The target was N-acetylglutamate synthase from Kitasatospora.

Target sequence: MAGVNPRHLDYEGRRFHAPDGDHRTVAVYHQQGDLVWGEVTGGTIQRGWTAGTRQPDGTLAMGYTFVLTDGRIVCGRTHNTPTLTADGRIRLHETWERYGPQPDTGTSTIEEVAP

Starting binder sequence: MQEYIKQYREYIAWIDAEGDKDDRRVLNARRQYEVYIYKIEQGTFTPAEAANGAQIAAFLDAQKRKAAREAAQ

This is the structural model for those sequences.
Amino acid sequence: MAGVNPRHLDYEGRRFHAPDGDHRTVAVYHQQGDLVWGEVTGGTIQRGWTAGTRQPDGTLAMGYTFVLTDGRIVCGRTHNTPTLTADGRIRLHETWERYGPQPDTGTSTIEEVAP
Amino acid sequence: MQEYIKQYREYIAWIDAEGDKDDRRVLNARRQYEVYIYKIEQGTFTPAEAANGAQIAAFLDAQKRKAAREAAQ
């Protein structure tokens, strides 16, 4: 409703996968107020974590740390912009940056797993 | 831009009065329209977001038709 501040998407308990990527990778998101965090596993990710905040415009500003199955440690940040799929599931458009000795940038998309 | 805001607020009003607020997809739609209204007011609303807004409207129109059928039974 206009004038009430719970206008942003609720991420608590939501599971995401990459529709155009490795289907084995799943992110599970949690939320407390504007704090959003998650656990990422599967595919090339042995164990991963992400954490960040919901922004005033509904986007997420997140940092991440992954341990890959080949032993590499990957850290970075991502700016996630939400839209909805045709059936009302959350889709996050990610613009990410990787830190470290071989820095990189890119884009990706994750979508809420259908219930 | 005011036409988008009017449209989105009309859908939000329908959701609040008659929508299935136990369906998280309906709640997602309500919340995303609130975000789009905010972005319109801030001048950061994009053509891609307008297209998504139209897709959400189609989803909500289907929800209205479902509710009308169930009310007629």

All structures and binding effects described here were predicted by a model, and experiments might show otherwise.

The first variant carried R31→M in helix 2 of the binder, where arginine had lain against target H8 and L9 and formed a salt bridge with D10. Predicted affinity rose, and this became the working design. Methionine packed against target D10 and I90. Binder N28 left target L9 and gained a hydrogen bond to E112, while binder Q32 and F59 gained packing on target P82 and G88, respectively. These adjustments may have outweighed the lost salt bridge.

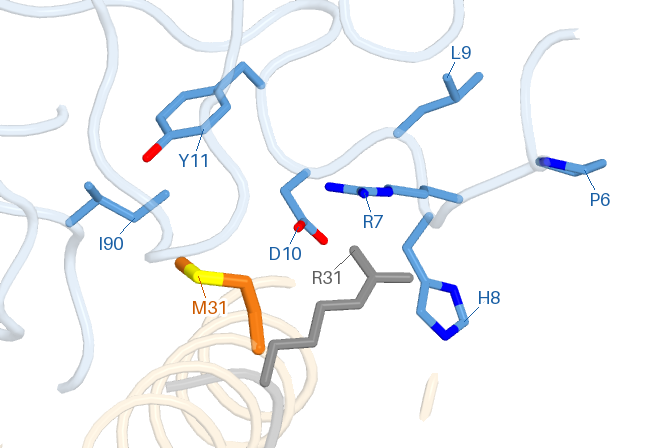
R31→M, with the old side chain in gray, the new one in orange and target residues, including H8, L9, D10 and I90, in blue. Each close-up shows one of several predicted models, with close polar atoms joined by dashes; the text follows the consensus of the predictions, so the two can differ.

The mutation V35→I enlarged a helix 2 residue that rested on target G58. It was computed to be favorable and was kept. Isoleucine touched the same glycine, so the contacts did not explain the gain, although its extra carbon may have filled the space better.

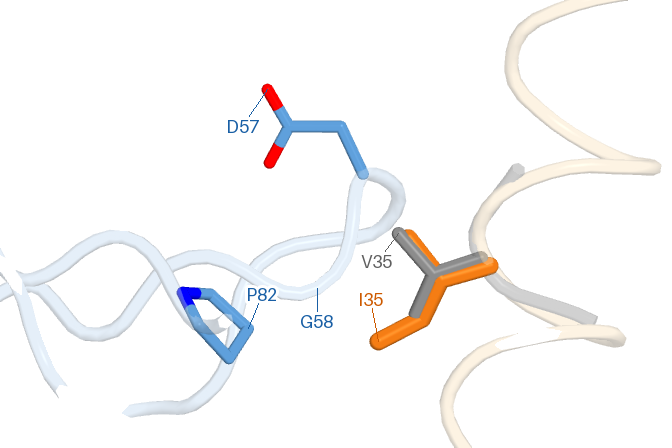
V35→I beside target D57, G58 and P82.

R24→P replaced a helix 2 arginine that formed a salt bridge with target E112 and lay against R14 despite their like charges. Predicted affinity fell sharply, and no reliable binding arrangement emerged. Proline could not supply the salt bridge and, lacking a backbone amide hydrogen, may also have disturbed the helix.

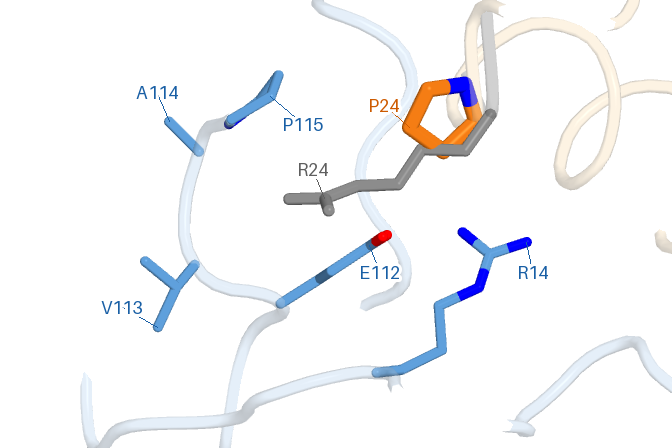
R24→P overlaid on the working design's pose, near target R14 and E112.

The next variant combined R25→W in helix 2 with Q55→K in helix 3. The arginine had touched target G88, while the glutamine had hydrogen-bonded to the backbone of target L84 and contacted A86. This was a much poorer predicted binder, which could not be placed with confidence. The bulky ring, the relocated positive charge or both could have been responsible.

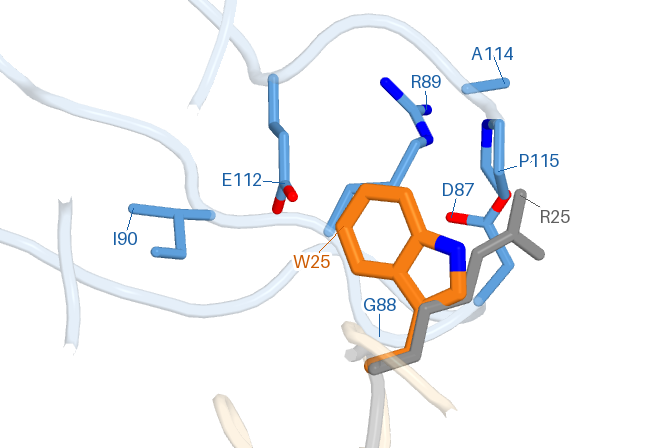
R25→W superimposed on the working design's pose, near target G88, R89 and P115.

D16→A, at a helix 1 position without lasting target contact, was paired with F59→K in helix 3, where phenylalanine lay against target D87 and G88. The pair was computed to be strongly unfavorable, leaving the binding mode uncertain. Loss of aromatic packing was a plausible cause, even though lysine offered a charge opposite to that of target D87, but an effect of D16→A on the binder's fold could not be excluded.

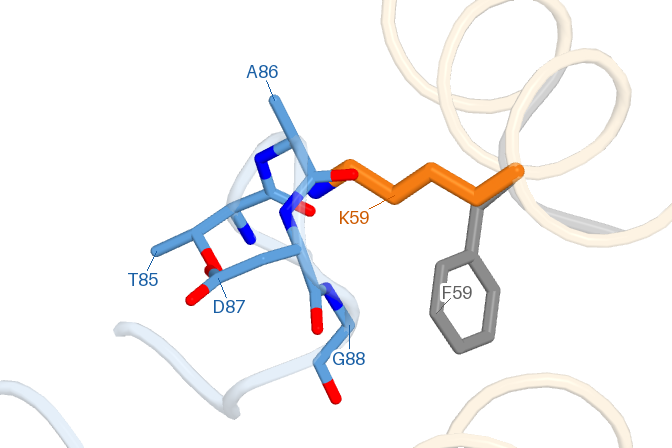
F59→K overlaid on the working design's pose, with target A86, D87 and G88.

M31→G removed the helix 2 side chain that packed against target D10 and I90, and the accompanying A62→R altered a helix 3 position with no consistent target contact. The variant was a better predicted binder and became the working design. Glycine only grazed target R7, H8 and L9, arginine hydrogen-bonded to the backbone of target A86, and binder E34 settled against target R7. The new bond may have secured the edge of the interface, or glycine may have relieved crowding; neither mutation was tested alone.

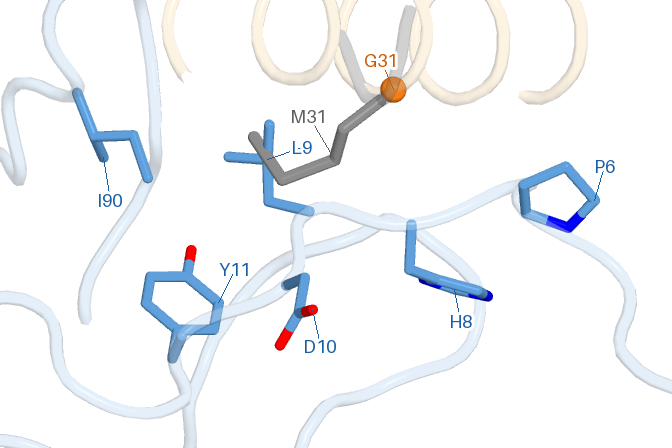
M31→G among target H8, L9, D10 and I90.

Q32→N shortened a helix 2 glutamine that hydrogen-bonded to the backbone of target P82 and packed along P82, T83 and L84. Predicted affinity fell steeply, with no dependable model of the complex. Asparagine retained the amide but, being a carbon shorter, probably could not reach the target strand.

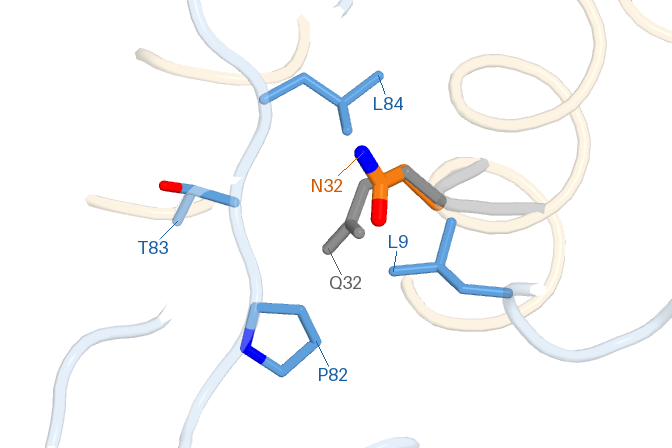
Q32→N placed on the working design's pose, beside target P82, T83 and L84.

A29→Y introduced a large ring into helix 2 where alanine had made only glancing contact with target L84. The result was a far poorer predicted binder. Tyrosine packed against target L84 and G88 and hydrogen-bonded to the backbone at A86 and G88, and binder R24 gained a salt bridge with target D10. However, binder N28 lost its hydrogen bonds to target R14 and E112, and binder Q32 lost contact with target T83. The ring appeared to displace interactions more valuable than those it added.

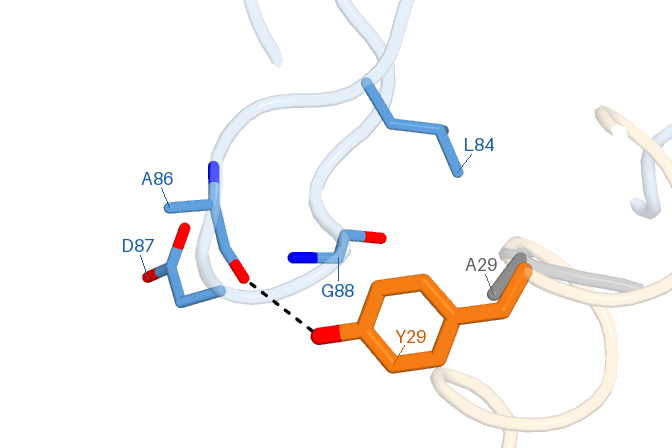
A29→Y with target L84, A86, D87 and G88.

In helix 3, I56→Q put a polar amide in place of an isoleucine that rested on target L84. The mutation was computed to be highly unfavorable, and the binder's position became uncertain. The target leucine probably needed a hydrophobic partner here.

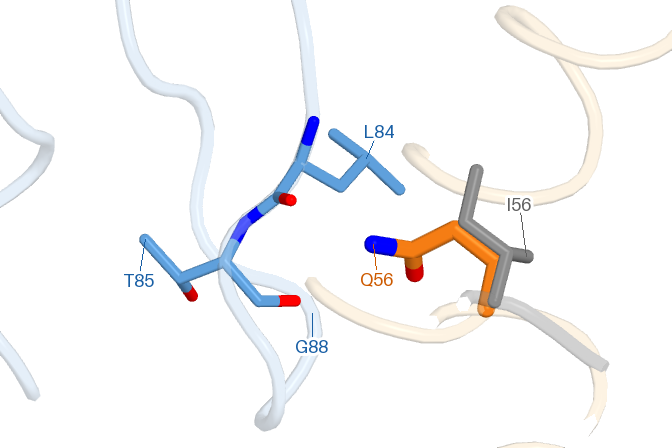
I56→Q overlaid on the working design's pose, near target L84, T85 and G88.

Y36→R exchanged a helix 2 tyrosine that only brushed target P82 and T83. A large fall in predicted affinity followed, and no convincing complex was obtained. Such light contacts did not account for the result; a positive charge may have been poorly accommodated beside the strand or within the binder.

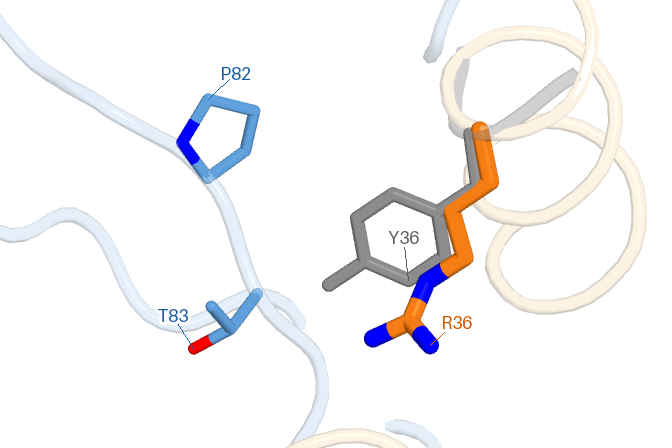
Y36→R superimposed on the working design's pose, beside target P82 and T83.

N52→L replaced a helix 3 asparagine that contacted target T83 and hydrogen-bonded to the backbone of L84. This variant was a much poorer predicted binder. Leucine still touched target T83, but the hydrogen bond was gone, as was the packing of binder Q32 on that threonine. Similar size was apparently no substitute for a polar group able to pair with the strand's backbone.

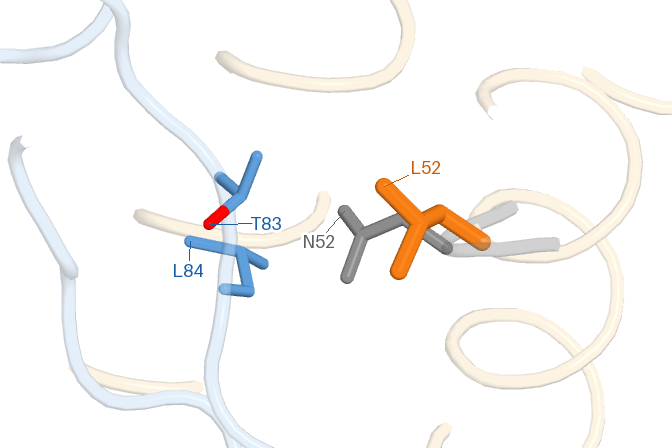
N52→L next to target T83 and L84.

The same asparagine was changed by N52→E, together with I56→A, so that both its hydrogen bond to target L84 and the isoleucine's packing on that residue were affected. Predicted affinity fell greatly, and the complex could not be modelled reliably. Charged glutamate could not donate a hydrogen bond and alanine offered little hydrophobic surface, so either might have loosened the modelled hold on the strand.

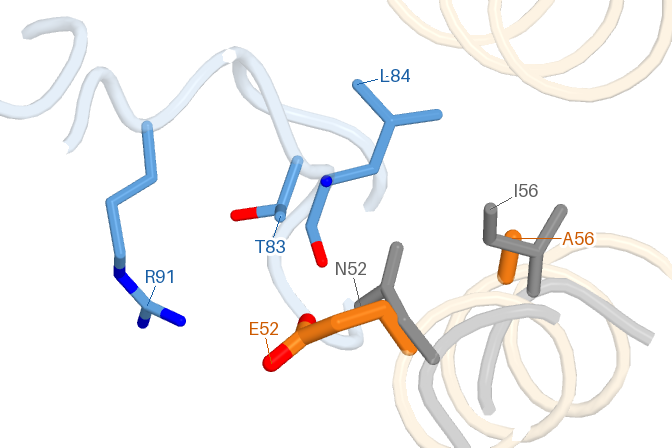
N52→E and I56→A with target T83, L84 and R91.

N28→W altered a helix 2 residue that hydrogen-bonded to target R14, E112 and the backbone of G88 while nestling against L84 and I90. It was computed to be very unfavorable, with no trustworthy placement of the binder. Tryptophan was probably too large for this site and unable to reproduce the amide's combined donor and acceptor roles.

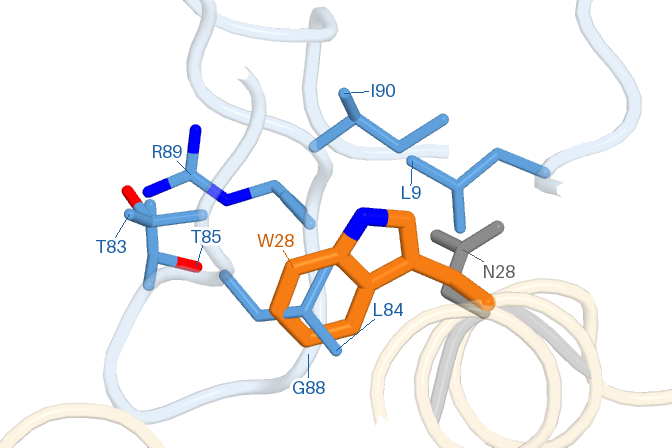
N28→W laid over the working design's pose, among target L84, G88 and I90.

Q32→Y in helix 2 was then combined with N52→L in helix 3, replacing the amides that bonded to the target backbone at P82 and L84, respectively. The combination gave a far poorer predicted binder with an unresolved binding mode. Because N52→L had been damaging alone, the effect of tyrosine could not be separated, though it evidently offered no rescue.

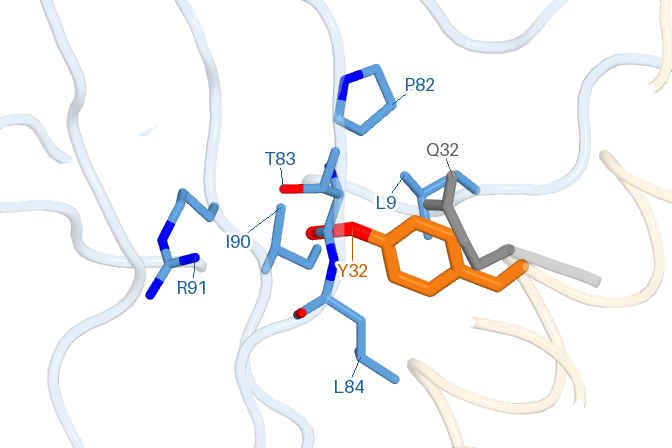
Q32→Y near target L9, P82, T83 and L84.

K39→H changed a helix 2 lysine in marginal contact with target D57. Predicted affinity fell markedly, and no well-defined complex remained. The contact alone was too slight to explain this, although the shorter, mostly neutral histidine may have forfeited a longer-range attraction to the aspartate.

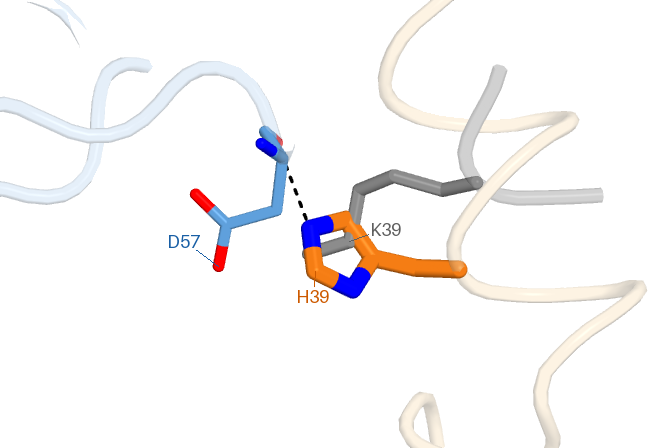
K39→H beside target D57.

Another variant joined Y36→M in helix 2 to Q55→T in helix 3. The tyrosine had skimmed target P82 and T83, and the glutamine had bonded to the backbone of target L84 and touched A86. Predicted affinity was essentially unchanged, and the working design was retained. Methionine made no persistent target contact, threonine kept only the packing on target A86, and binder Q32 lost contact with target T83. Unless the mutations offset each other, neither the ring nor this hydrogen bond seemed essential, which suggested that the earlier Y36→R result owed more to adding arginine than to removing tyrosine.

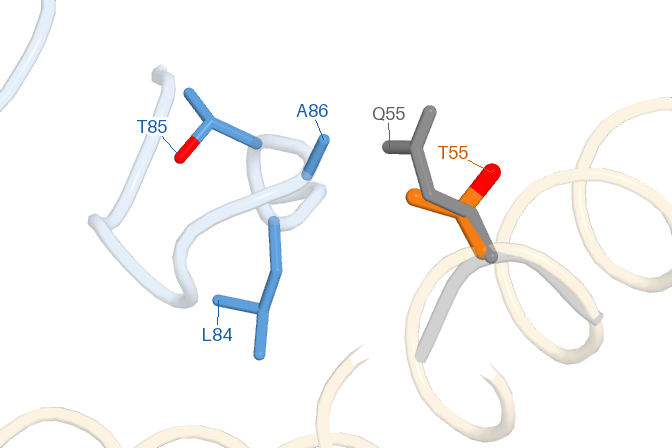
Q55→T with target L84, T85 and A86.

R25→Q removed the charge from a helix 2 residue lying against target G88 and P115. The mutation was computed to be roughly neutral and was not carried forward. Glutamine preserved those contacts and also reached target D87 and R89, suggesting that the charge was dispensable and that broader contact here added little.

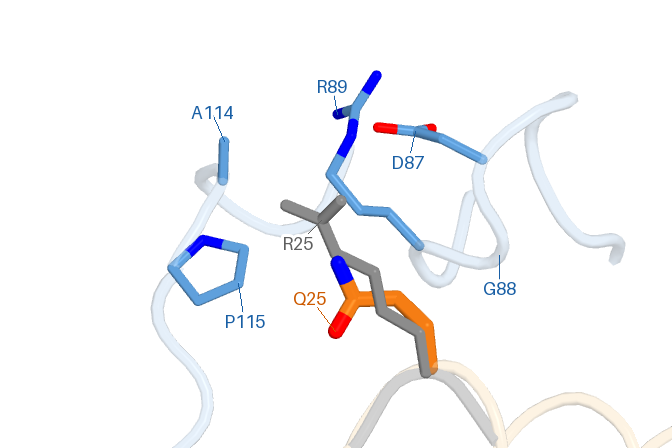
R25→Q near target D87, G88, R89 and P115.

The best design overall carried R31→G (by way of methionine), V35→I and A62→R. It was a far better predicted binder than the starting design, and its interface was modelled with confidence.

Final binder sequence: MQEYIKQYREYIAWIDAEGDKDDRRVLNARGQYEIYIYKIEQGTFTPAEAANGAQIAAFLDRQKRKAAREAAQ

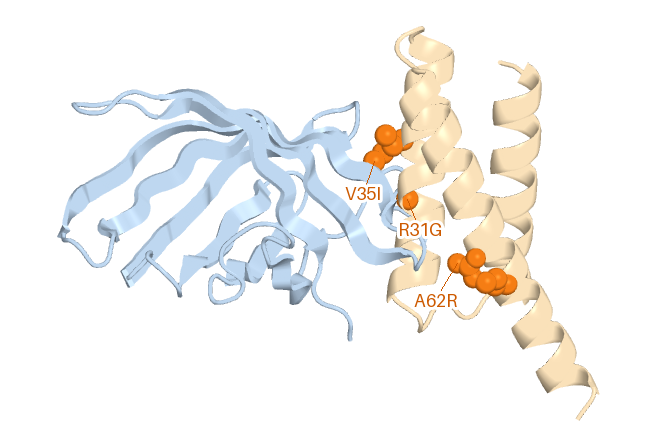
The final complex, with the target in pale blue, the binder in pale orange and the side chains that differ from the start as orange spheres.

Taken together, the predictions favored a binder whose helices 2 and 3 engaged the target segment from P82 to I90 through hydrogen bonds to its backbone and packing around L84. Amides of suitable length appeared central: binder N28 for target R14, E112 and G88, binder Q32 for target P82, and binder N52 for target L84. Beside them, the predictions favored a hydrophobic residue at binder position 56, isoleucine over valine at 35, and retention of binder R24, K39 and, less certainly, F59. Glycine at binder position 31 and arginine at 62 were favored as a pair. The binder had some latitude elsewhere, accepting glutamine at 25, and methionine at 36 together with threonine at 55. The predictions argued against large rings at binder positions 28 and 29, proline at 24, a shortened amide at 32, arginine at 36, histidine at 39, leucine at 52 and a polar replacement at 56. Additional contacts were not in themselves a sign of higher predicted affinity, particularly when they came at the expense of the hydrogen bonds made by binder N28.